# Fitting a nanobody to a PIN family protein

A phenylalanine juts from a helix of the target, a putative PIN family toxin component from Segatella, and the nanobody's aromatic side chains gather around it. Every structure and binding verdict here comes from computation, with nothing measured.

Target sequence: MVYAVIDTNIFVSALITHNSNASTVRVLESLFLHRIIPLYNDDIIKEYDEVLHRAKFKLSDDQICTVIELVKQNGIDSSRFPYAGEMPDEDDRVFYEVESVN

Starting nanobody: QLQLVESGGGLVQAGGSLRLSCTASGSVKSMGWFRQGPGKEREFVAYILIGLDFIYYADSVKGRFTISRDNAKNTLYLQMNSLKSEDTAVYYCAASTTLRIRYRVWGKGTRVTVSS

This is the structural model for those sequences.
């Protein structure tokens, strides 16, 4: 089990283009297999909210809310665990990053 | 208690097609298909977040498999085309009444055998 911040671009790619490149597939597959536990805090949720609301993506408020709730309902609020050493499984701790959307 | 019933598995020749069904006993927020081949770990096949109409496929099946849903029957379909021997597996339906992935309910599975 791995704790990771999910890059906003994974959700953008999945919701807008339905583009399933190899890295997007691996992150979403790991999430659906419960192999990744999303880490979030207020800044991360704010970034999701700000980026996903950009007009060019044409996402509904319901879609954006559901993405944010998916992260919150399956993740860990890292503001409650200010150190990575306080997490349940320290050996599997890693950050997953994907290439930025241009 | 949410229950999932899969059907549609069987023996099919390579290059053939098969359609799997999974019926949920009540409303769900997400449904998907996973499979476990001989001597392999269970792997993701396809998933839908129903409120978003968000559908995602594993690379190994993309372009060959299609998810569709009959909302009136709470039924998820997996149309499998251009089947290969590597697709031989027990296919499991998974679903949840919430967005919480950890508390998914699993079906008993349906076996698909693809022969040469």
């Amino acid at each position: 089990m791995v704790y990771a911040v999910i890059d906003t671009n994974i959700f953008v790619s999945a919701l807008i283009t339905h583009n399933s490149n190899a890295s997007t597939v691996r992150v979403l597959e790991s999430l659906f297999l419960h192999r990744i536990i999303p880490l979030y805090n207020d800044d991360i949720i704010k970034e999701y909210d700000e980026v996903l609301h950009r007009a060019k993506f044409k996402l509904s408020d319901d879609q954006i809310c559901t993405v944010i709730e998916l992260v919150k309902q399956n993740g860990i609020d890292s503001s409650r665990f200010p150190y990575a050493g306080e997490m349940p499984d320290e050996d599997d701790r890693v950050f997953y990053e994907v290439e930025s959307v241009n | 208690q949410l229950q999932l019933v899969e059907s549609g598995g069987g023996l099919v020749q390579a290059g053939g097609s098969l359609r799997l069904s999974c019926t949920a006993s009540g409303s769900v927020k997400s449904m998907g298909w996973f499979r476990q081949g001989p001597g392999k770990e269970r792997e993701f096949v396809a998933y839908i977040l129903i409120g978003l109409d968000f559908i995602y496929y594993a690379d190994s099946v993309k372009g060959r498999f299609t998810i569709s849903r009959d909302n009136a029957k709470n039924t998820l379909y997996l149309q499998m085309n251009s089947l290969k021997s590597e697709d031989t597996a027990v296919y499991y339906c998974a679903a949840s009444t919430t967005l919480r992935i950890r508390y998914r309910v699993w079906g008993k599975g349906t076996r698909v055998t693809v022969s040469s």

Residues are numbered sequentially along each chain, without an antibody scheme. That phenylalanine is the target's Phe32, met by binder Phe34, Phe44 and Tyr47. The binder's CDR2 loop reaches target Ala14 and Leu15, while its CDR3 loop lies along the target helix bearing Thr66, Leu70 and Asn74. Each mutation is made in the binder, on the best design so far.

1. What happens when Leu99 in CDR3 changes to Val? Prediction: The mutation is predicted to be very harmful. Leucine rests against target Thr66, Glu69 and Leu70, and its backbone hydrogen bonds to Asn74. The valine mutant cannot be placed reliably, so its contacts are unknown. A side chain that branches right beside the backbone may suit this loop poorly.

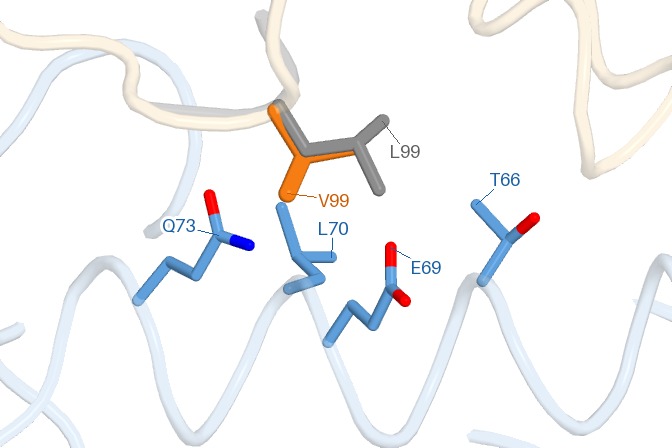
Leu99 to Val, with the old side chain gray, the new one orange, and target Thr66, Glu69, Leu70 and Gln73 blue. Here and below, any dashes link polar atoms that lie close in one sampled model; the text goes by what most predictions agree on, which may be fewer bonds.

2. How does the neighboring mutation Thr98 to Met fare? Prediction: It is predicted to diminish binding sharply. Threonine only grazes target Gln73, yet the methionine mutant has no dependable bound arrangement. So slight a contact does not explain the loss; threonine may help shape CDR3.

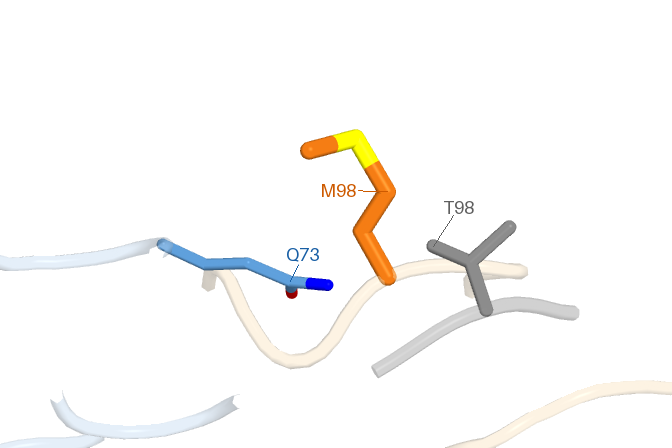
Thr98 to Met beside target Gln73.

3. What about Tyr56 to Met, on the strand leaving CDR2? Prediction: Methionine is predicted to boost binding, and this mutant becomes the best design so far. Tyrosine touches target Val25 and Leu28 and hydrogen bonds to the Val25 backbone. Methionine instead lies against Glu29 and Phe32. A flexible, sulfur-bearing chain beside that ring may be worth more than the lost hydrogen bond.

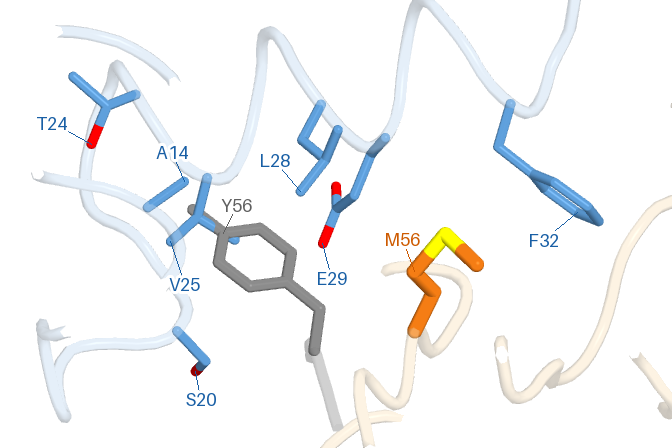
Tyr56 to Met among target residues including Val25, Leu28, Glu29 and Phe32.

4. With Met56 in place, what does Leu99 to Gly do? Prediction: This change is predicted to be harmful. Glycine keeps the backbone hydrogen bonds that this position now makes to target Gln73 and Asn74, but has no side chain to cover Thr66, Glu69 and Leu70. That coverage appears to contribute in its own right.

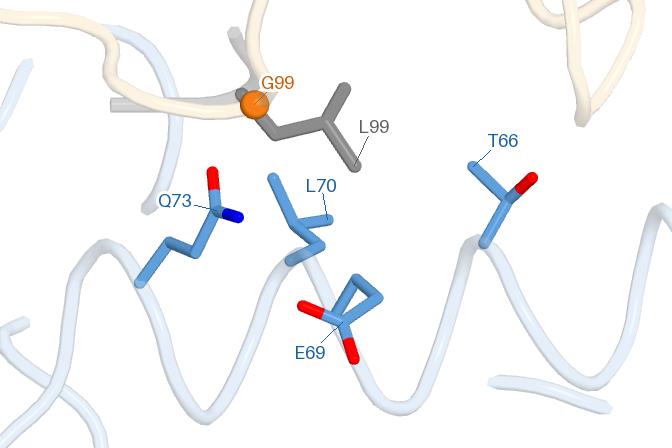
Leu99 to Gly with target Thr66, Glu69, Leu70 and Gln73.

5. What follows from Phe54 to Asn in CDR2? Prediction: Asparagine is predicted to diminish binding greatly. The phenylalanine ring sits against target Val25 and Leu28, whereas the mutant yields no trustworthy placement. A small polar amide is probably a poor partner for these hydrocarbon side chains.

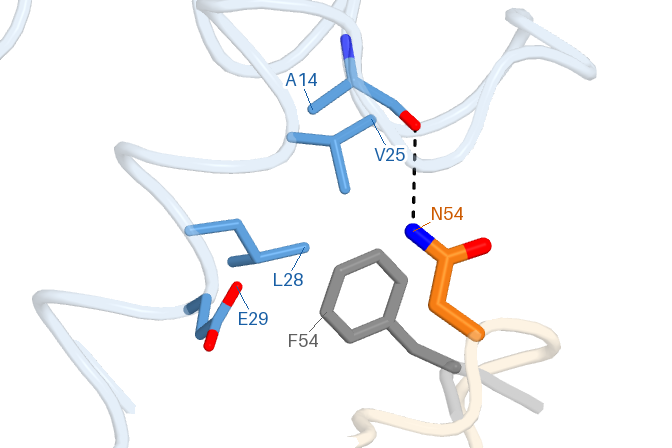
Phe54 to Asn near target Ala14, Val25, Leu28 and Glu29.

6. How does Arg100 to Lys in CDR3 compare? Prediction: The swap is predicted to be harmless but brings no clear gain, so arginine stays. Both residues carry a positive charge, lean on target Gln73 and hydrogen bond to it through their own backbone, leaving the interaction essentially as it was.

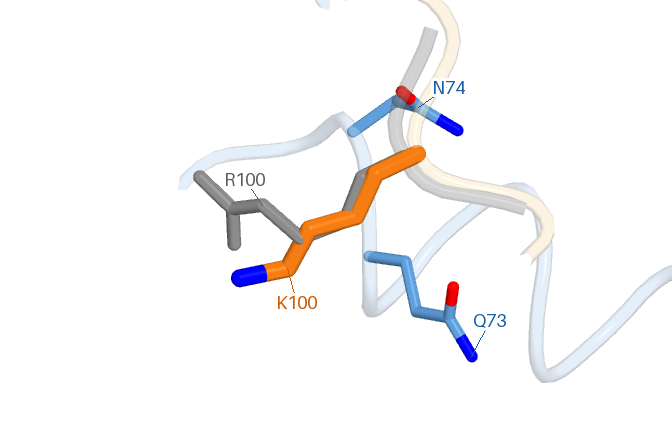
Arg100 to Lys beside target Gln73 and Asn74.

7. What comes of Tyr47 to Pro, on the strand entering CDR2? Prediction: Proline is predicted to be highly harmful. Like tyrosine, it touches target Phe32. Elsewhere, binder Leu49 gains contact with target Leu70, and binder Arg102 leaves target His34. Proline lacks both an aromatic face and a backbone NH, so it may meet Phe32 less snugly while disturbing the strand.

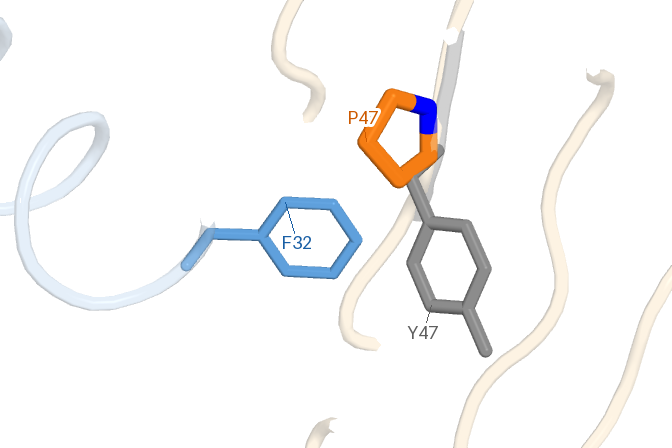
Tyr47 to Pro next to target Phe32.

8. What is the effect of Leu99 to Tyr? Prediction: Tyrosine is predicted to be harmless, roughly matching leucine, which is retained. It covers the same target residues, Thr66, Glu69 and Leu70, and preserves the backbone hydrogen bonds to Gln73 and Asn74. A new hydrogen bond to Thr66 brings no evident benefit, perhaps because both partners must give up water to form it.

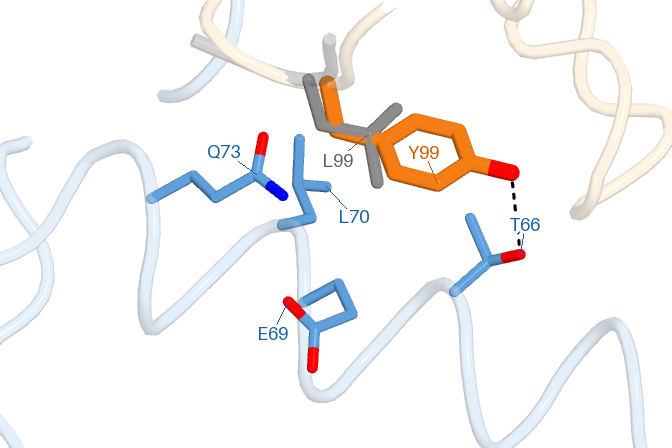
Leu99 to Tyr alongside target Thr66, Glu69, Leu70 and Gln73.

9. How does Phe54 to Val turn out? Prediction: This mutation is predicted to diminish binding. Phenylalanine spans target Val25 and Leu28, but valine reaches only Leu28. Taken with the asparagine mutant, this suggests that the position needs reach as well as a nonpolar surface.

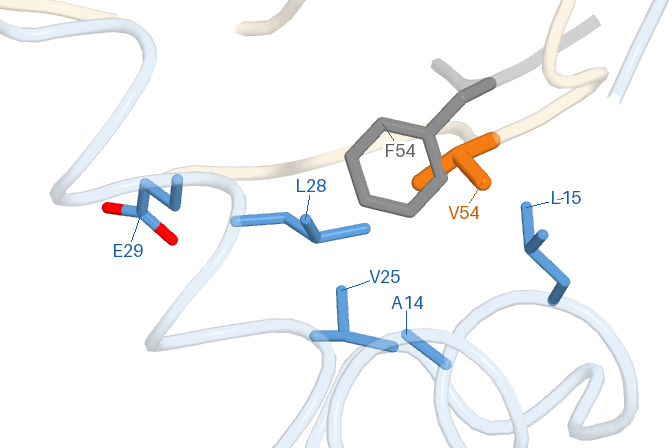
Phe54 to Val with target Ala14, Leu15, Val25, Leu28 and Glu29.

10. What does Gly51 to Ala do in CDR2? Prediction: Alanine is predicted to be helpful and joins Met56 in the best design so far. Glycine only skims target Asp62, Gln63 and Thr66, while alanine settles against Thr66. Its methyl group plausibly fills a small gap and may also steady the loop.

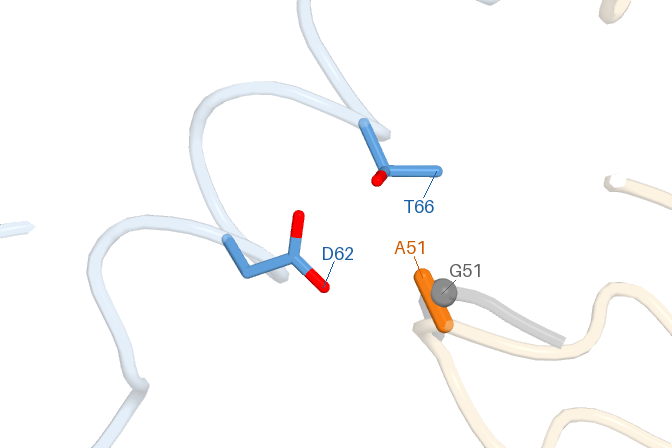
Gly51 to Ala near target Asp62 and Thr66.

11. With Ala51 present, what happens on changing Met56 back to Tyr? Prediction: The reversal is predicted to be strongly harmful. Tyrosine keeps target Glu29 but trades Phe32 for Val25, and the nanobody shifts. Binder Phe54 loses target Val25, and binder Lys62 loses its salt bridge to target Glu29. The rigid ring seems to fit only at its neighbors' expense.

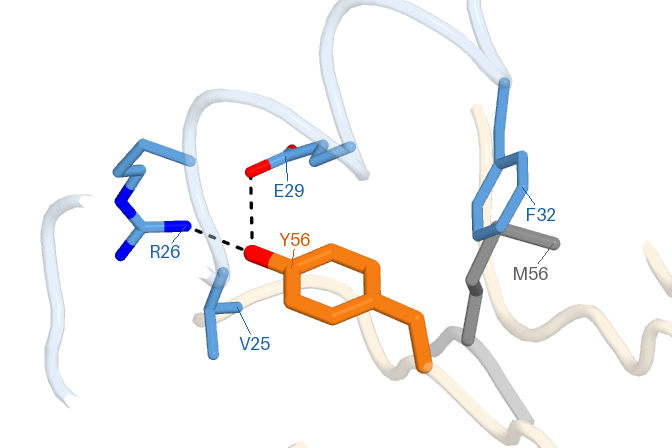
Met56 to Tyr among target Val25, Arg26, Glu29 and Phe32.

12. What about Arg100 to Ser? Prediction: Binding is predicted to stay about level, and the mutation is not carried forward. Serine gives up arginine's packing against target Gln73 but keeps the backbone hydrogen bond to it. Binder Arg102 also parts from target His34. As with lysine, the backbone seems to matter more here than the side chain.

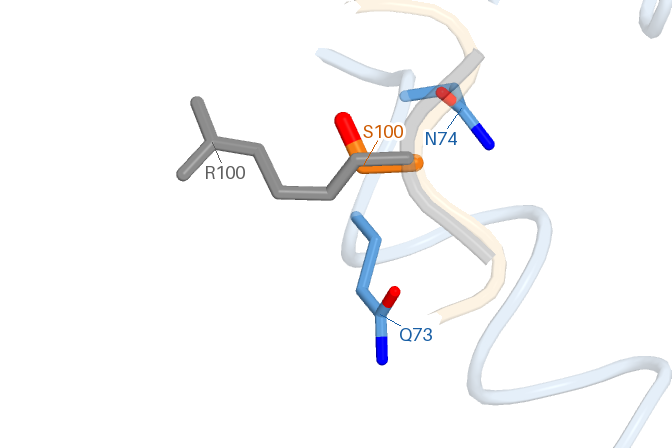
Arg100 to Ser with target Gln73 and Asn74.

13. How does Ile101 to Leu in CDR3 fare? Prediction: Leucine is predicted to boost binding and is kept, along with Ala51 and Met56. Isoleucine touches target Phe32, His34 and Asn74. Leucine exchanges His34 for Leu31 and Leu70 while holding the rest, including the backbone hydrogen bond to Asn74. Binder Leu49 also gains target Leu70. Moving the branch one carbon outward apparently improves the fit between the target's helices.

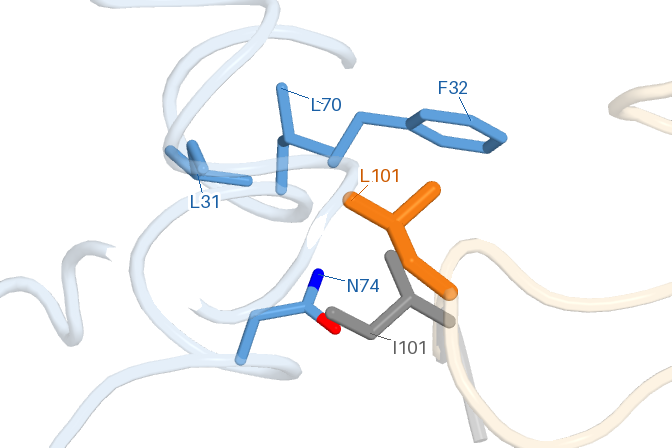
Ile101 to Leu, with the old binder laid onto the new pose, near target Leu31, Phe32, Leu70 and Asn74.

14. What follows from Leu101 to Tyr? Prediction: The substitution is predicted to be harmful. The backbone still bonds to target Asn74, but the side chain leaves Leu31, Phe32 and Leu70 for Leu33 and His34, as though too large for leucine's niche. Among other rearrangements, binder Phe44 loses target Phe32 and binder Phe54 loses target Ala14. A new salt bridge from binder Lys29 to target Glu69 evidently does not compensate.

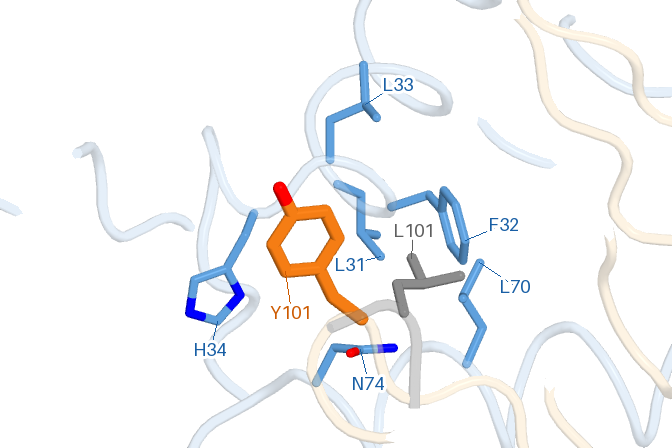
Leu101 to Tyr amid target Leu31, Phe32, Leu33, His34, Leu70 and Asn74.

15. What is the effect of Leu52 to Ser in CDR2? Prediction: Serine is predicted to diminish binding severely. Leucine nestles among target Leu15, Gln63, Thr66 and Val67. Serine touches Asp62, Gln63 and Thr66 and hydrogen bonds to Thr66, but misses nonpolar Leu15 and Val67. The nanobody moves, drawing its Ala51 off target Thr66 and its Phe54 off target Val25 and Leu28. Leucine therefore looks like an anchor for the loop.

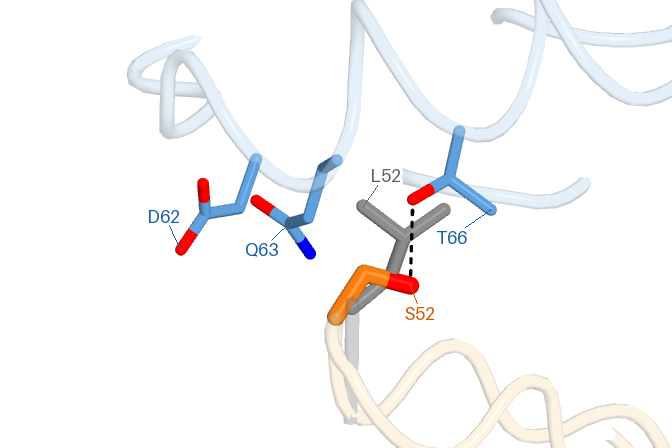
Leu52 to Ser, with the old binder laid onto the new pose, beside target Asp62, Gln63 and Thr66.

16. How does Leu49 to Ile, early in CDR2, compare? Prediction: Isoleucine is predicted to be harmless, with no advantage that would displace leucine. Each rests against target Leu70, suggesting that either branching pattern supplies enough nonpolar surface here.

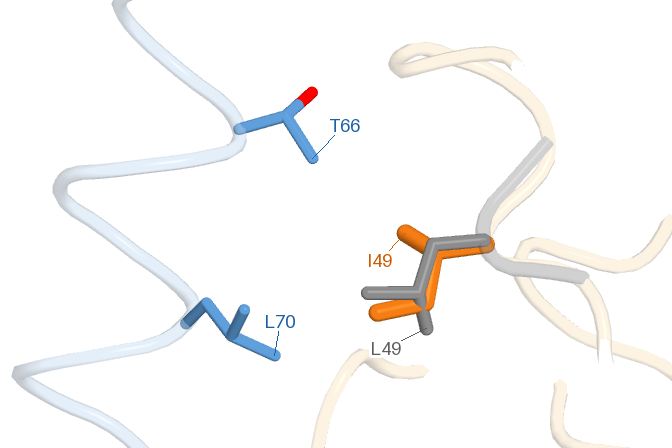
Leu49 to Ile near target Thr66 and Leu70.

17. What comes of Met56 to Trp? Prediction: Tryptophan is predicted to be very harmful. It contacts target Glu29 and Phe32 just as methionine does, but the surroundings loosen. Binder Phe44 loses target Leu33, binder Phe54 loses target Val25, and the salt bridge from binder Asp59 to target Arg26 breaks. As with tyrosine, a bulky ring probably keeps nearby residues from seating properly.

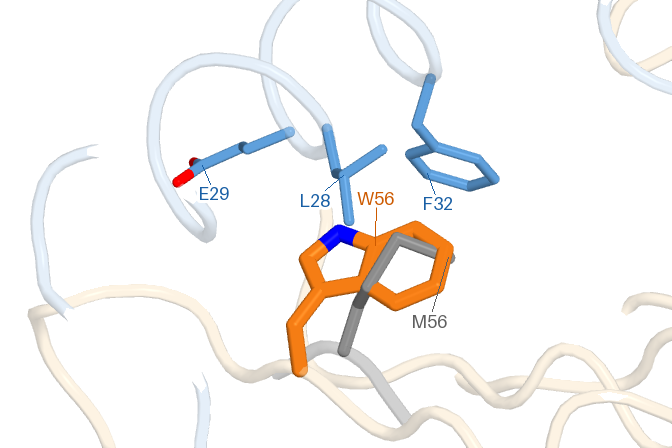
Met56 to Trp with target Leu28, Glu29 and Phe32.

18. What does Leu49 to Gly do? Prediction: Removing the side chain is predicted to diminish binding substantially. Leucine's contact with target Leu70 disappears, and glycine merely brushes Phe32. Binder Leu52 and Phe54 pick up target Phe32 while losing Val67 and Ala14, respectively. Binder Phe44 loses target Phe32, although binder Arg104 gains a hydrogen bond to that residue's backbone. Since isoleucine is tolerated, nonpolar bulk here likely keeps CDR2 in position.

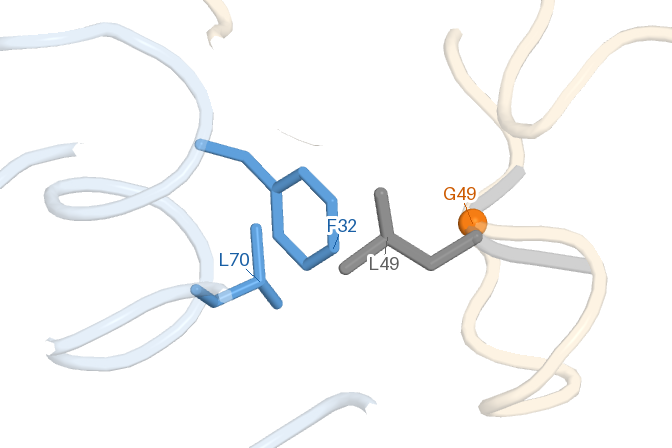
Leu49 to Gly near target Phe32 and Leu70.

The best design overall combines Gly51 to Ala, Tyr56 to Met and Ile101 to Leu, and is predicted to bind far better than the starting nanobody.

Final nanobody: QLQLVESGGGLVQAGGSLRLSCTASGSVKSMGWFRQGPGKEREFVAYILIALDFIMYADSVKGRFTISRDNAKNTLYLQMNSLKSEDTAVYYCAASTTLRLRYRVWGKGTRVTVSS

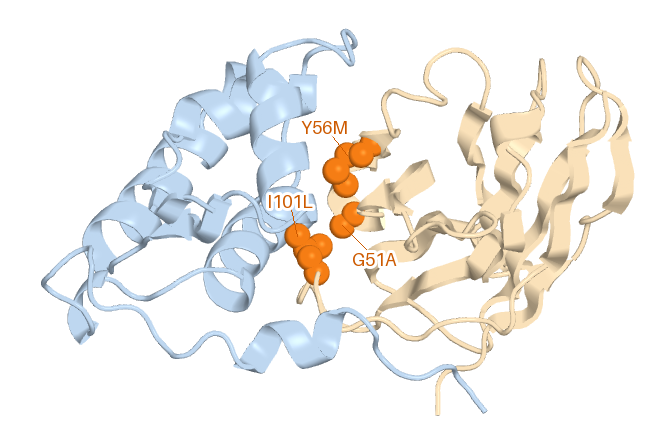
The whole final complex, with the target pale blue, the binder pale orange and the side chains that differ from the start as orange spheres.

The predictions favor a close, largely nonpolar fit around target Phe32, supplied by binder Phe34, Phe44 and Tyr47, a flexible methionine at 56, and a leucine at 101 that also reaches target Leu31 and Leu70. In CDR2 they favor leucine or isoleucine at 49, alanine at 51, leucine at 52, and a phenylalanine at 54 that spans target Ala14, Leu15, Val25 and Leu28.

In CDR3, the modelled interface pairs backbone hydrogen bonds to target Gln73 and Asn74 with leucine or tyrosine at binder position 99, while position 100 accepts arginine, lysine or serine. Binder Asp59 and Lys62 add salt bridges to target Arg26 and Glu29, though no mutant tests them directly.

The predictions argue against tyrosine or tryptophan at binder position 56, tyrosine at 101, proline at 47, methionine at 98, and smaller side chains at 49, 52, 54 or 99. Across this site, they favor a well-fitted nonpolar side chain over an extra hydrogen bond gained at the cost of packing.